The site on this target, a DUF4174 domain-containing protein from Cytophagales, posed a problem of mixed chemistry. Polar and charged side chains lay among a few hydrophobic ones, spread over strand, helix and loop. A binder had to cover the greasy patches while finding partners for the polar groups it buried.

Target sequence: MRQLLLLSMLLLPIDAQPAEPTLRQWLAERQWKNRIVLLYAPSANTPELRQQRQLFSADRPGLDERDLLVRELTADNLSATDRAYLSRTLDVPETGFQALLIGKDGGVKLRQSSPFTLKQLFSTIDGMYMRQQEMKKSRR

The starting design, a nanobody of 116 residues: EVQLVESGGGLVQAGGSLRLSCAASGSISSFDVIGWYRQAPGKQRVVVASIYSNGGTDYSNSVKGRFTISRDNAKNTVYLQMNSLKPEDTAVYYCWLAKASSGQYWGQGTQVTVSS

Co-folded model of the target and the binder:
């Protein structure tokens, strides 16, 4: 009788959860760490997504300095959970392009149906209390 | 060119309240952010409250829970309700507006003095 035991087999897999978090979890993990530009589009080929990527490519260091992450979401790749979160909690319309700026406190600050320019984005972020404290701390 | 004019400052006893107003010469519905800054004697100007185009707000830690920023788009006016005032709130208060297409605009400031 060398069949011992199962005890370790009764422990459910430690990683019972999928590797990919929900959008809610992804945002919660970044609260107080990052600002988020959330981009919603009907499909990956939506022209506003290409326009936004090109605008952001003009000053990647400026985005990084402000702790800004970009998350692209397309209607054809969303889970039912994330679609409900977008529509019910973030008030994102189910059609058309939407861009949101979410502060480090998790609050939506800007919302519009066209891409953000860098001038618009940076002037808004640089007026935030937390951003001004960050700029003070980064002075030698 | 947007002009900003603050009003409502004055002398008040500690624990009292004041409401500051900032009247804009044009529409405030198109701004990305508007804020209230203050500058105490000998100190740098610091932001105390901001309101964003979608209606979201934030506050400095020193005023959170006591100050409330709000807006009236029909009157092109932004307000700062200041409750439970402390001597440390004594400063010149400035209104500030940023629009990406137009840049930034500052008011002339209004003095707030809180006596103990």
């Amino acid at each position: 009788m060398r069949q011992l035991l199962l005890l370790s087999m009764l422990l459910l897999p430690i990683d019972a959860q999928p590797a990919e978090p929900t959008l809610r979890q992804w945002l919660a993990e970044r609260q107080w760490k990052n600002r988020i530009v959330l981009l919603y589009a009907p499909s990956a080929n939506t022209p506003e997504l290409r326009q936004q990527r090109q605008l952001f490519s003009a000053d990647r260091p400026g985005l990084d300095e402000r702790d800004l992450l970009v998350r692209e979401l397309t209607a054809d790749n969303l889970s039912a959970t994330d679609r409900a979160y977008l529509s019910r909690t973030l008030d994102v319309p189910e059609t058309g392009f939407q861009a949101l700026l979410i502060g480090k406190d998790g609050g939506v600050k800007l919302r519009q149906s066209s891409p953000f320019t860098l001038k618009q984005l940076f002037s808004t972020i640089d007026g935030m209390y937390m951003r001004q404290q960050e700029m003070k701390k980064s002075r030698r | 060119e947007v002009q900003l004019v603050e009003s409502g400052g004055g002398l008040v006893q500690a624990g009292g309240s004041l409401r500051l107003s900032c009247a804009a010469s044009g529409s405030i519905s198109s701004f990305d952010v508007i804020g209230w800054y203050r500058q105490a004697p000998g100190k740098q100007r610091v932001v105390v409250a901001s309101i964003y185009s979608n209606g979201g707000t934030d506050y400095s830690n020193s005023v959170k829970g006591r100050f409330t920023i709000s807006r009236d788009n029909a009157k092109n006016t932004v307000y700062l309700q200041m409750n439970s005032l402390k001597p440390e709130d004594t400063a010149v208060y400035y209104c500030w507006l940023a629009k990406a297409s137009s840049g930034q605009y500052w008011g002339q400031g209004t003095q707030v003095t809180v006596s103990s």

Residues are numbered sequentially along each chain, not by an antibody scheme. All structures and binding outcomes here were computed, not measured.

In the starting model, the binder's CDR2 lay against the target's Val108, Lys109, Thr124, Gly127 and Met128. Asp32 in CDR1 and Ala100 in CDR3 met the target's Gln120, while framework residues reached its Tyr129 and Gln132.

In trial 1, the N54K variant was predicted to bind far worse than the starting design. Asn54, in CDR2, had hydrogen-bonded to the backbone of the target's Val108 and packed against Val108 and Lys109. The variant had no reliable pose, so its contacts could not be read. A long, positive lysine was plausibly unwelcome so near the target's Lys109 and Arg111.

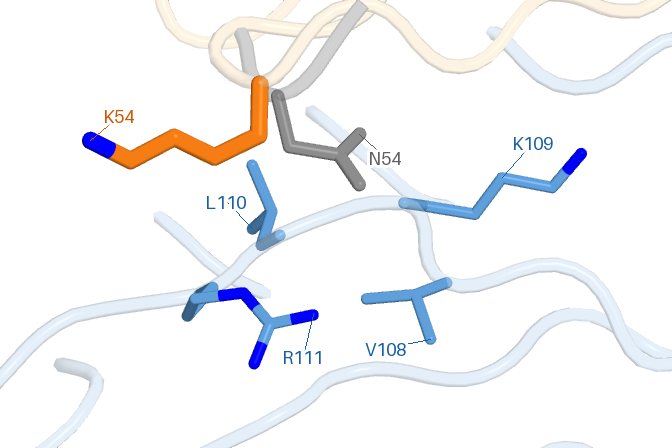
N54K near the target's Val108, Lys109 and Arg111, with the old side chain in gray, the new one in orange and target residues in blue. The close-ups each come from a single predicted structure, whose polar contacts are dashed; the text goes by what most predictions agree on, which may be fewer bonds.

Trial 2 made D32Y+G56A, and predicted binding fell sharply. The binder's Asp32 had packed against and hydrogen-bonded to the target's Gln120, while Gly56 in CDR2 only grazed Val108. No dependable complex emerged. Tyrosine may have been too bulky, or alanine may have strained a turn that needed glycine, but the pair could not be separated.

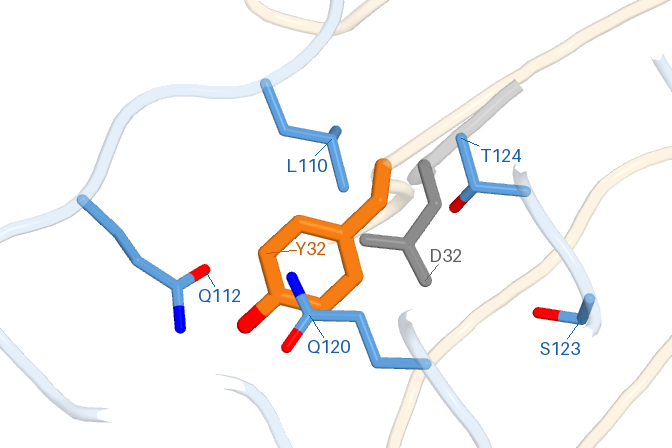
D32Y beside the target's Leu110, Gln120 and Thr124.

Trial 3, D58W+W96H, likely gave a far looser binder than the starting design. Asp58 in CDR2 had only brushed the target's Lys109, Met128 and Tyr129, and Trp96 in CDR3 had rested on Gly127. A glycine leaves a flat patch of helix that a broad ring can cover. Shrinking that ring or adding bulk at position 58 could each have hurt, and the model offered no firm pose to decide between them.

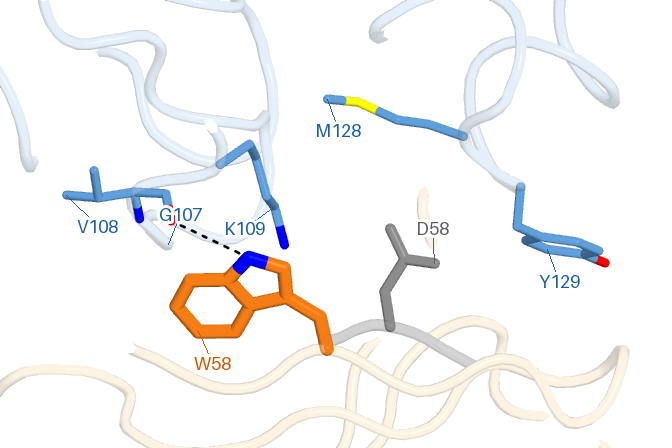
D58W near the target's Lys109, Met128 and Tyr129.

In trial 4, D32N was predicted to make the binder far inferior to the starting design. Asparagine has nearly the shape of aspartate and could in principle have kept the hydrogen bond to the target's Gln120, yet the variant found no convincing placement. The contacts did not explain so large an effect.

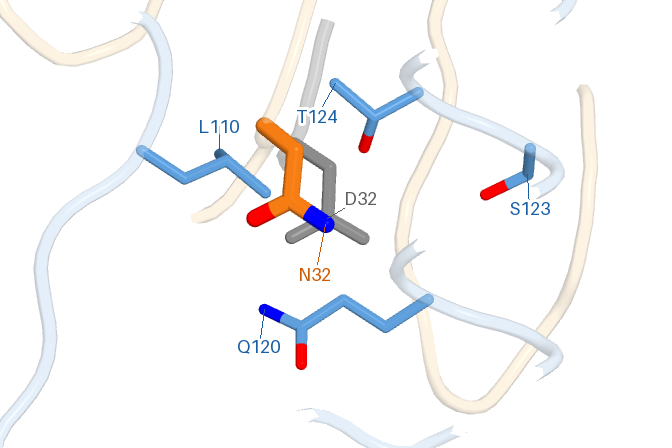
D32N with the target's Leu110, Gln120 and Thr124.

For trial 5, G56S+Y59F, the computed verdict was an impaired binder. Ser56 gained a hydrogen bond to the backbone of the target's Val108, and position 59 in CDR2 still only skimmed Tyr129. However, the binder's Asn54 stopped packing on Val108, and its Asp58 came close to the target's Asp105, a like charge. The loop seemed to have shifted at a cost greater than the new bond repaid.

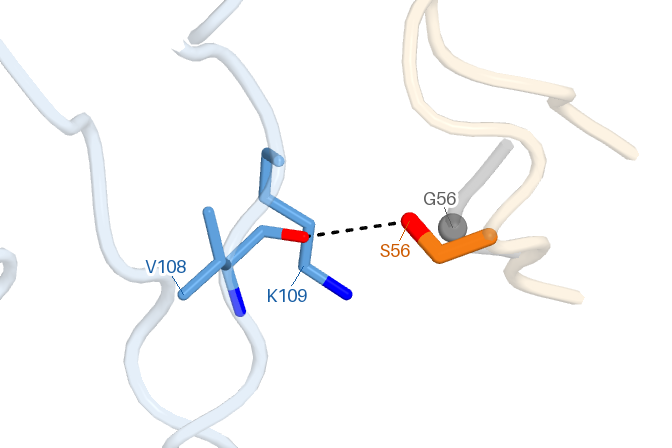
G56S next to the target's Val108 and Lys109.

In trial 6, the N54D variant was predicted to bind better than the starting design, and it became the best design so far. Asp54 gave up the hydrogen bond to the target's Val108 but kept packing on Val108 and Lys109. It added packing and a salt bridge with Arg111, along with a backbone-to-backbone hydrogen bond to Lys109. Taken with the lysine result, this suggested that the target's basic strand favored a negative charge here.

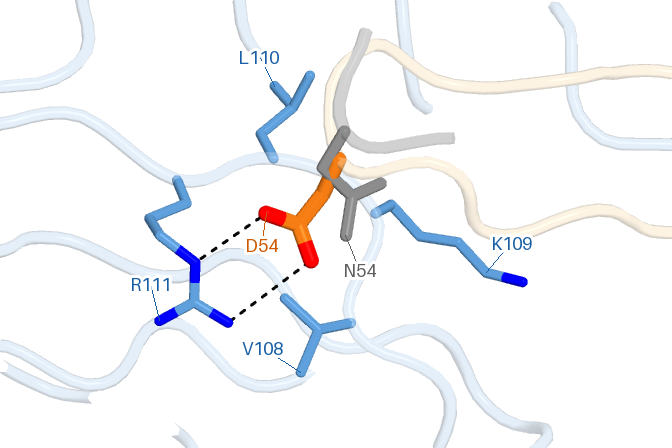
N54D alongside the target's Val108, Lys109 and Arg111.

With S50Q+D54M in trial 7, predicted binding dropped far below that of the best design so far, and no trustworthy pose remained. Ser50 in CDR2 had hydrogen-bonded to the backbone of the target's Gly127, where a longer glutamine might not fit. Methionine at position 54 could not form the salt bridge to Arg111. Either swap could have been responsible.

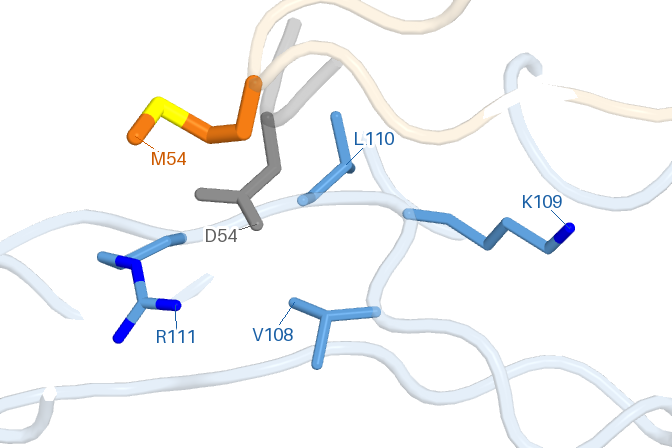
D54M near the target's Val108, Lys109 and Arg111.

Trial 8, S53R+A98S, likely gave a tighter binder, and both swaps joined N54D in the best design so far. Ser53 in CDR2 had hardly reached the target's Lys109 and Leu110, whereas Arg53 packed on Leu110 and hydrogen-bonded to Gln112. Arginine suits such a spot because its aliphatic stem can lie on a leucine while its tip donates hydrogen bonds. Position 98 in CDR3 went from no steady contact to a faint one with the target's Ser123. The contacts pointed to Arg53, though this trial did not isolate it.

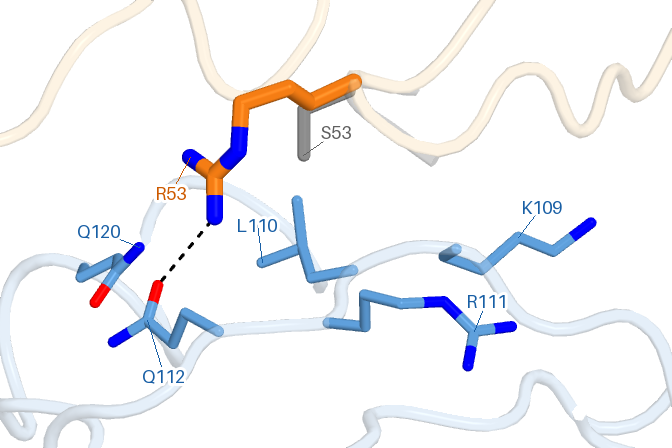
S53R with the target's Leu110, Arg111 and Gln112.

In trial 9, D32N+R53S was predicted to leave the binder far inferior to the best design so far. Asn32 kept the hydrogen bond and packing with the target's Gln120 and also packed on Leu110. Ser53, however, lost the arginine's hold on Leu110 and Gln112, and the binder's Ala100 lost its packing and backbone hydrogen bond with Lys119. Both CDR2 and CDR3 appeared to have loosened, with the blame not assignable to one swap.

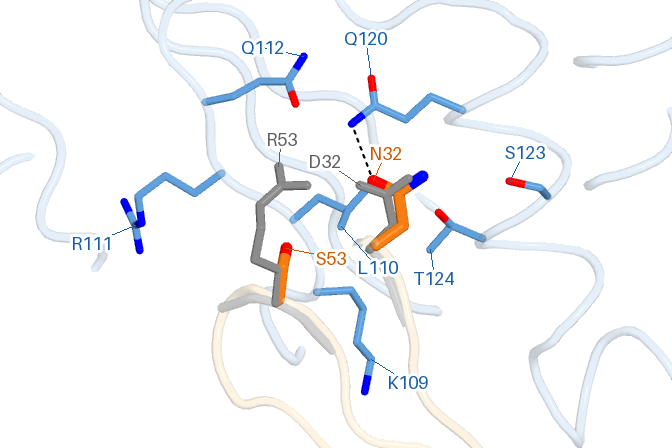
D32N+R53S near the target's Leu110, Gln112 and Gln120.

Trial 10 tested R53I+A100D, and the modelled verdict was a severely impaired binder. Ile53 made only glancing contact with the target's Lys109 and Arg111. Asp100 gained a hydrogen bond to Thr117 and still packed on Gln120, but lost both of alanine's contacts with Lys119. Elsewhere, the binder's Tyr52 came off Thr124, and Asp54 lost its backbone bond to Lys109 and its packing on Leu110. One new bond apparently could not offset such widespread losses.

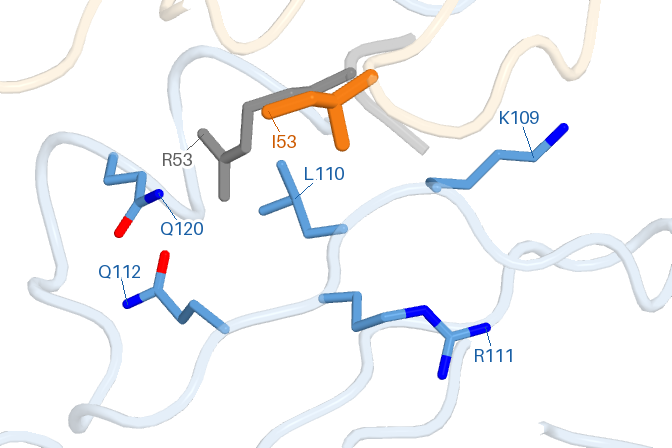
R53I beside the target's Lys109, Leu110 and Arg111.

In trial 11, the R53K variant was predicted to bind worse than the best design so far. Lys53 made a backbone-to-backbone hydrogen bond with the target's Lys109, but neither packed on Leu110 nor bonded to Gln112. Since the charge was unchanged, arginine's advantage probably lay in its reach and its flat, multi-donor tip.

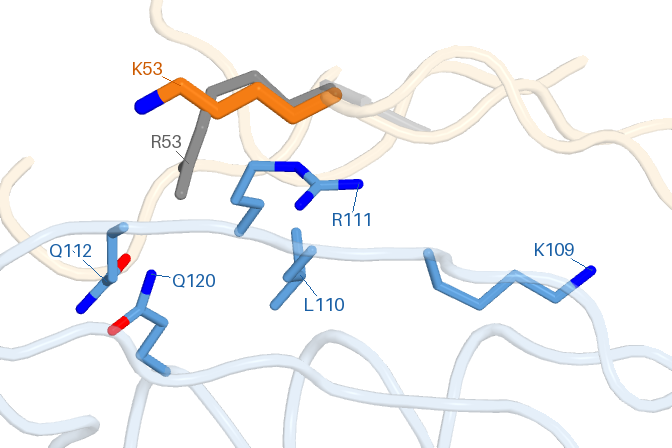
R53K near the target's Lys109, Leu110 and Gln112.

Making V33I in trial 12 raised predicted binding, and the swap was carried into the best design so far. Val33 in CDR1 had scarcely touched the target's Thr124, whereas Ile33 packed on both Thr124 and Gly127. One extra carbon, with the same beta branching, seemed to fill a small gap against the helix. The gain came despite the binder's Asn61 losing its packing on Tyr129.

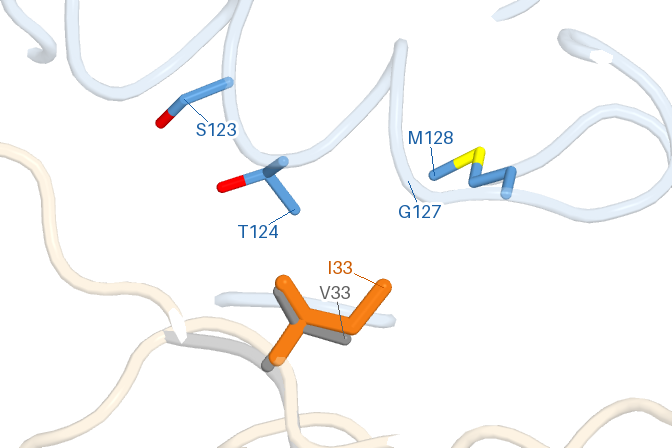
V33I by the target's Thr124, Gly127 and Met128.

Trial 13, S98Y, likely gave a far looser binder than the best design so far. Ser98 had only just reached the target's Ser123, and with tyrosine the complex could not be placed reliably. The ring was probably too large for a position that had accommodated alanine and serine. A light contact did not necessarily mean spare room.

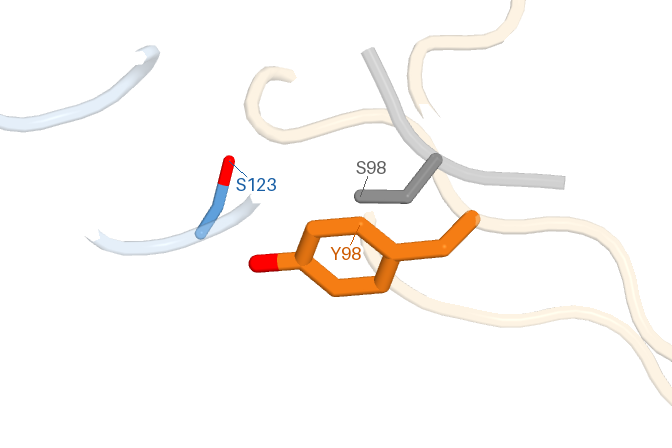
S98Y near the target's Ser123.

In trial 14, Y59L was predicted to leave the binder on par with the best design so far, and it was not kept. Leucine, like tyrosine, merely brushed the target's Tyr129. The binder's Val47 and Asn61 gained packing on Gln132 and Tyr129 respectively, while Asp54 lost its packing on Leu110. The aromatic ring at position 59 seemed to contribute little.

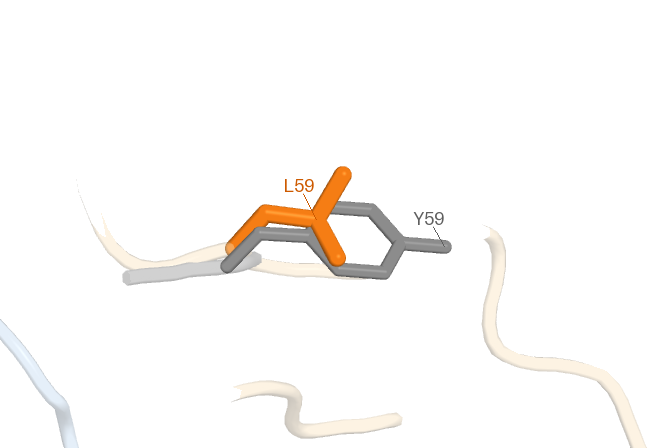
Y59L, with no target residue close enough to be drawn.

Trial 15 returned to D32N, and the computed verdict was an equivalent binder, so Asp32 stayed. Asn32 retained the hydrogen bond to the target's Gln120 and the packing on Leu110. It traded packing on Gln120 for Thr124, which the binder's Tyr52 no longer packed against. The same swap had fared far worse in the starting design, so the contacts added since may have made the charge dispensable.

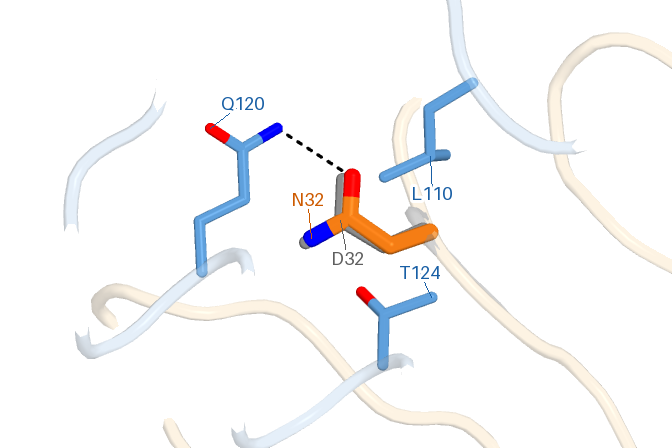
D32N beside the target's Leu110, Gln120 and Thr124.

In trial 16, the Y52N variant was predicted to bind far worse than the best design so far. Tyr52 in CDR2 had packed on the target's Lys109, Thr124 and Met128, bridging strand, helix and loop. The variant had no credible pose, presumably because a small polar amide could not replace that broad ring.

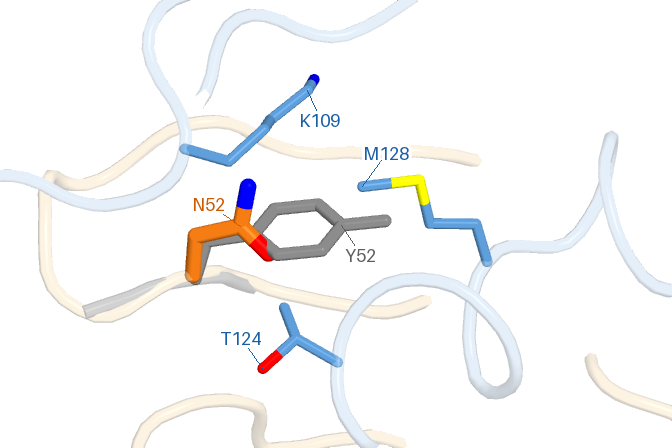
Y52N laid onto the earlier design's pose, with the target's Lys109, Thr124 and Met128.

The best design overall came from trial 12 and carried V33I+S53R+N54D+A98S. It was predicted to bind far better than the start, with a confidently modelled interface.

Final sequence: EVQLVESGGGLVQAGGSLRLSCAASGSISSFDIIGWYRQAPGKQRVVVASIYRDGGTDYSNSVKGRFTISRDNAKNTVYLQMNSLKPEDTAVYYCWLSKASSGQYWGQGTQVTVSS

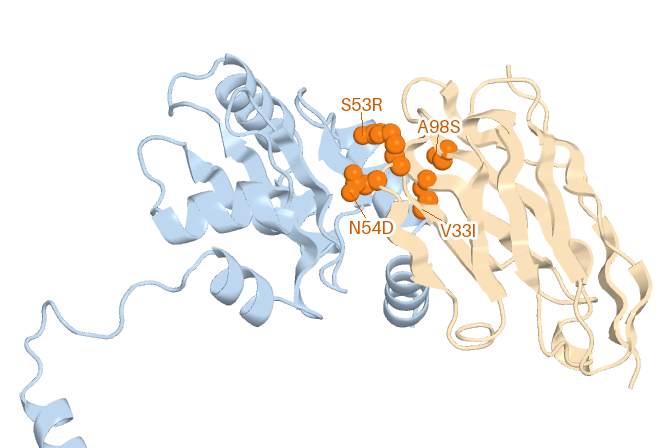
The whole final complex, with the target in pale blue, the binder in pale orange and the side chains that differ from the start as orange spheres.

The predictions favored a binder anchored by three consecutive CDR2 residues. These were a broad aromatic at 52 over the target's Lys109, Thr124 and Met128, an arginine at 53 for Leu110 and Gln112, and an aspartate at 54 paired with Arg111. Against the helix, they favored isoleucine over valine at binder position 33 and a small side chain at 98. At 32, aspartate was the safer partner for the target's Gln120, since asparagine matched it only in the improved design.

The binder's Trp96 on Gly127 and Ala100 on Lys119 also held the modelled interface, though they were changed only in pairs. Framework residues Tyr37, Val47 and Ser60 covered the target's Gln132 and Tyr129 and were never varied, while position 59 tolerated leucine. The predictions argued against lysine at 53 or 54, a small polar residue at 52, a large ring at 98, and swaps that gained one hydrogen bond while loosening the contacts around it.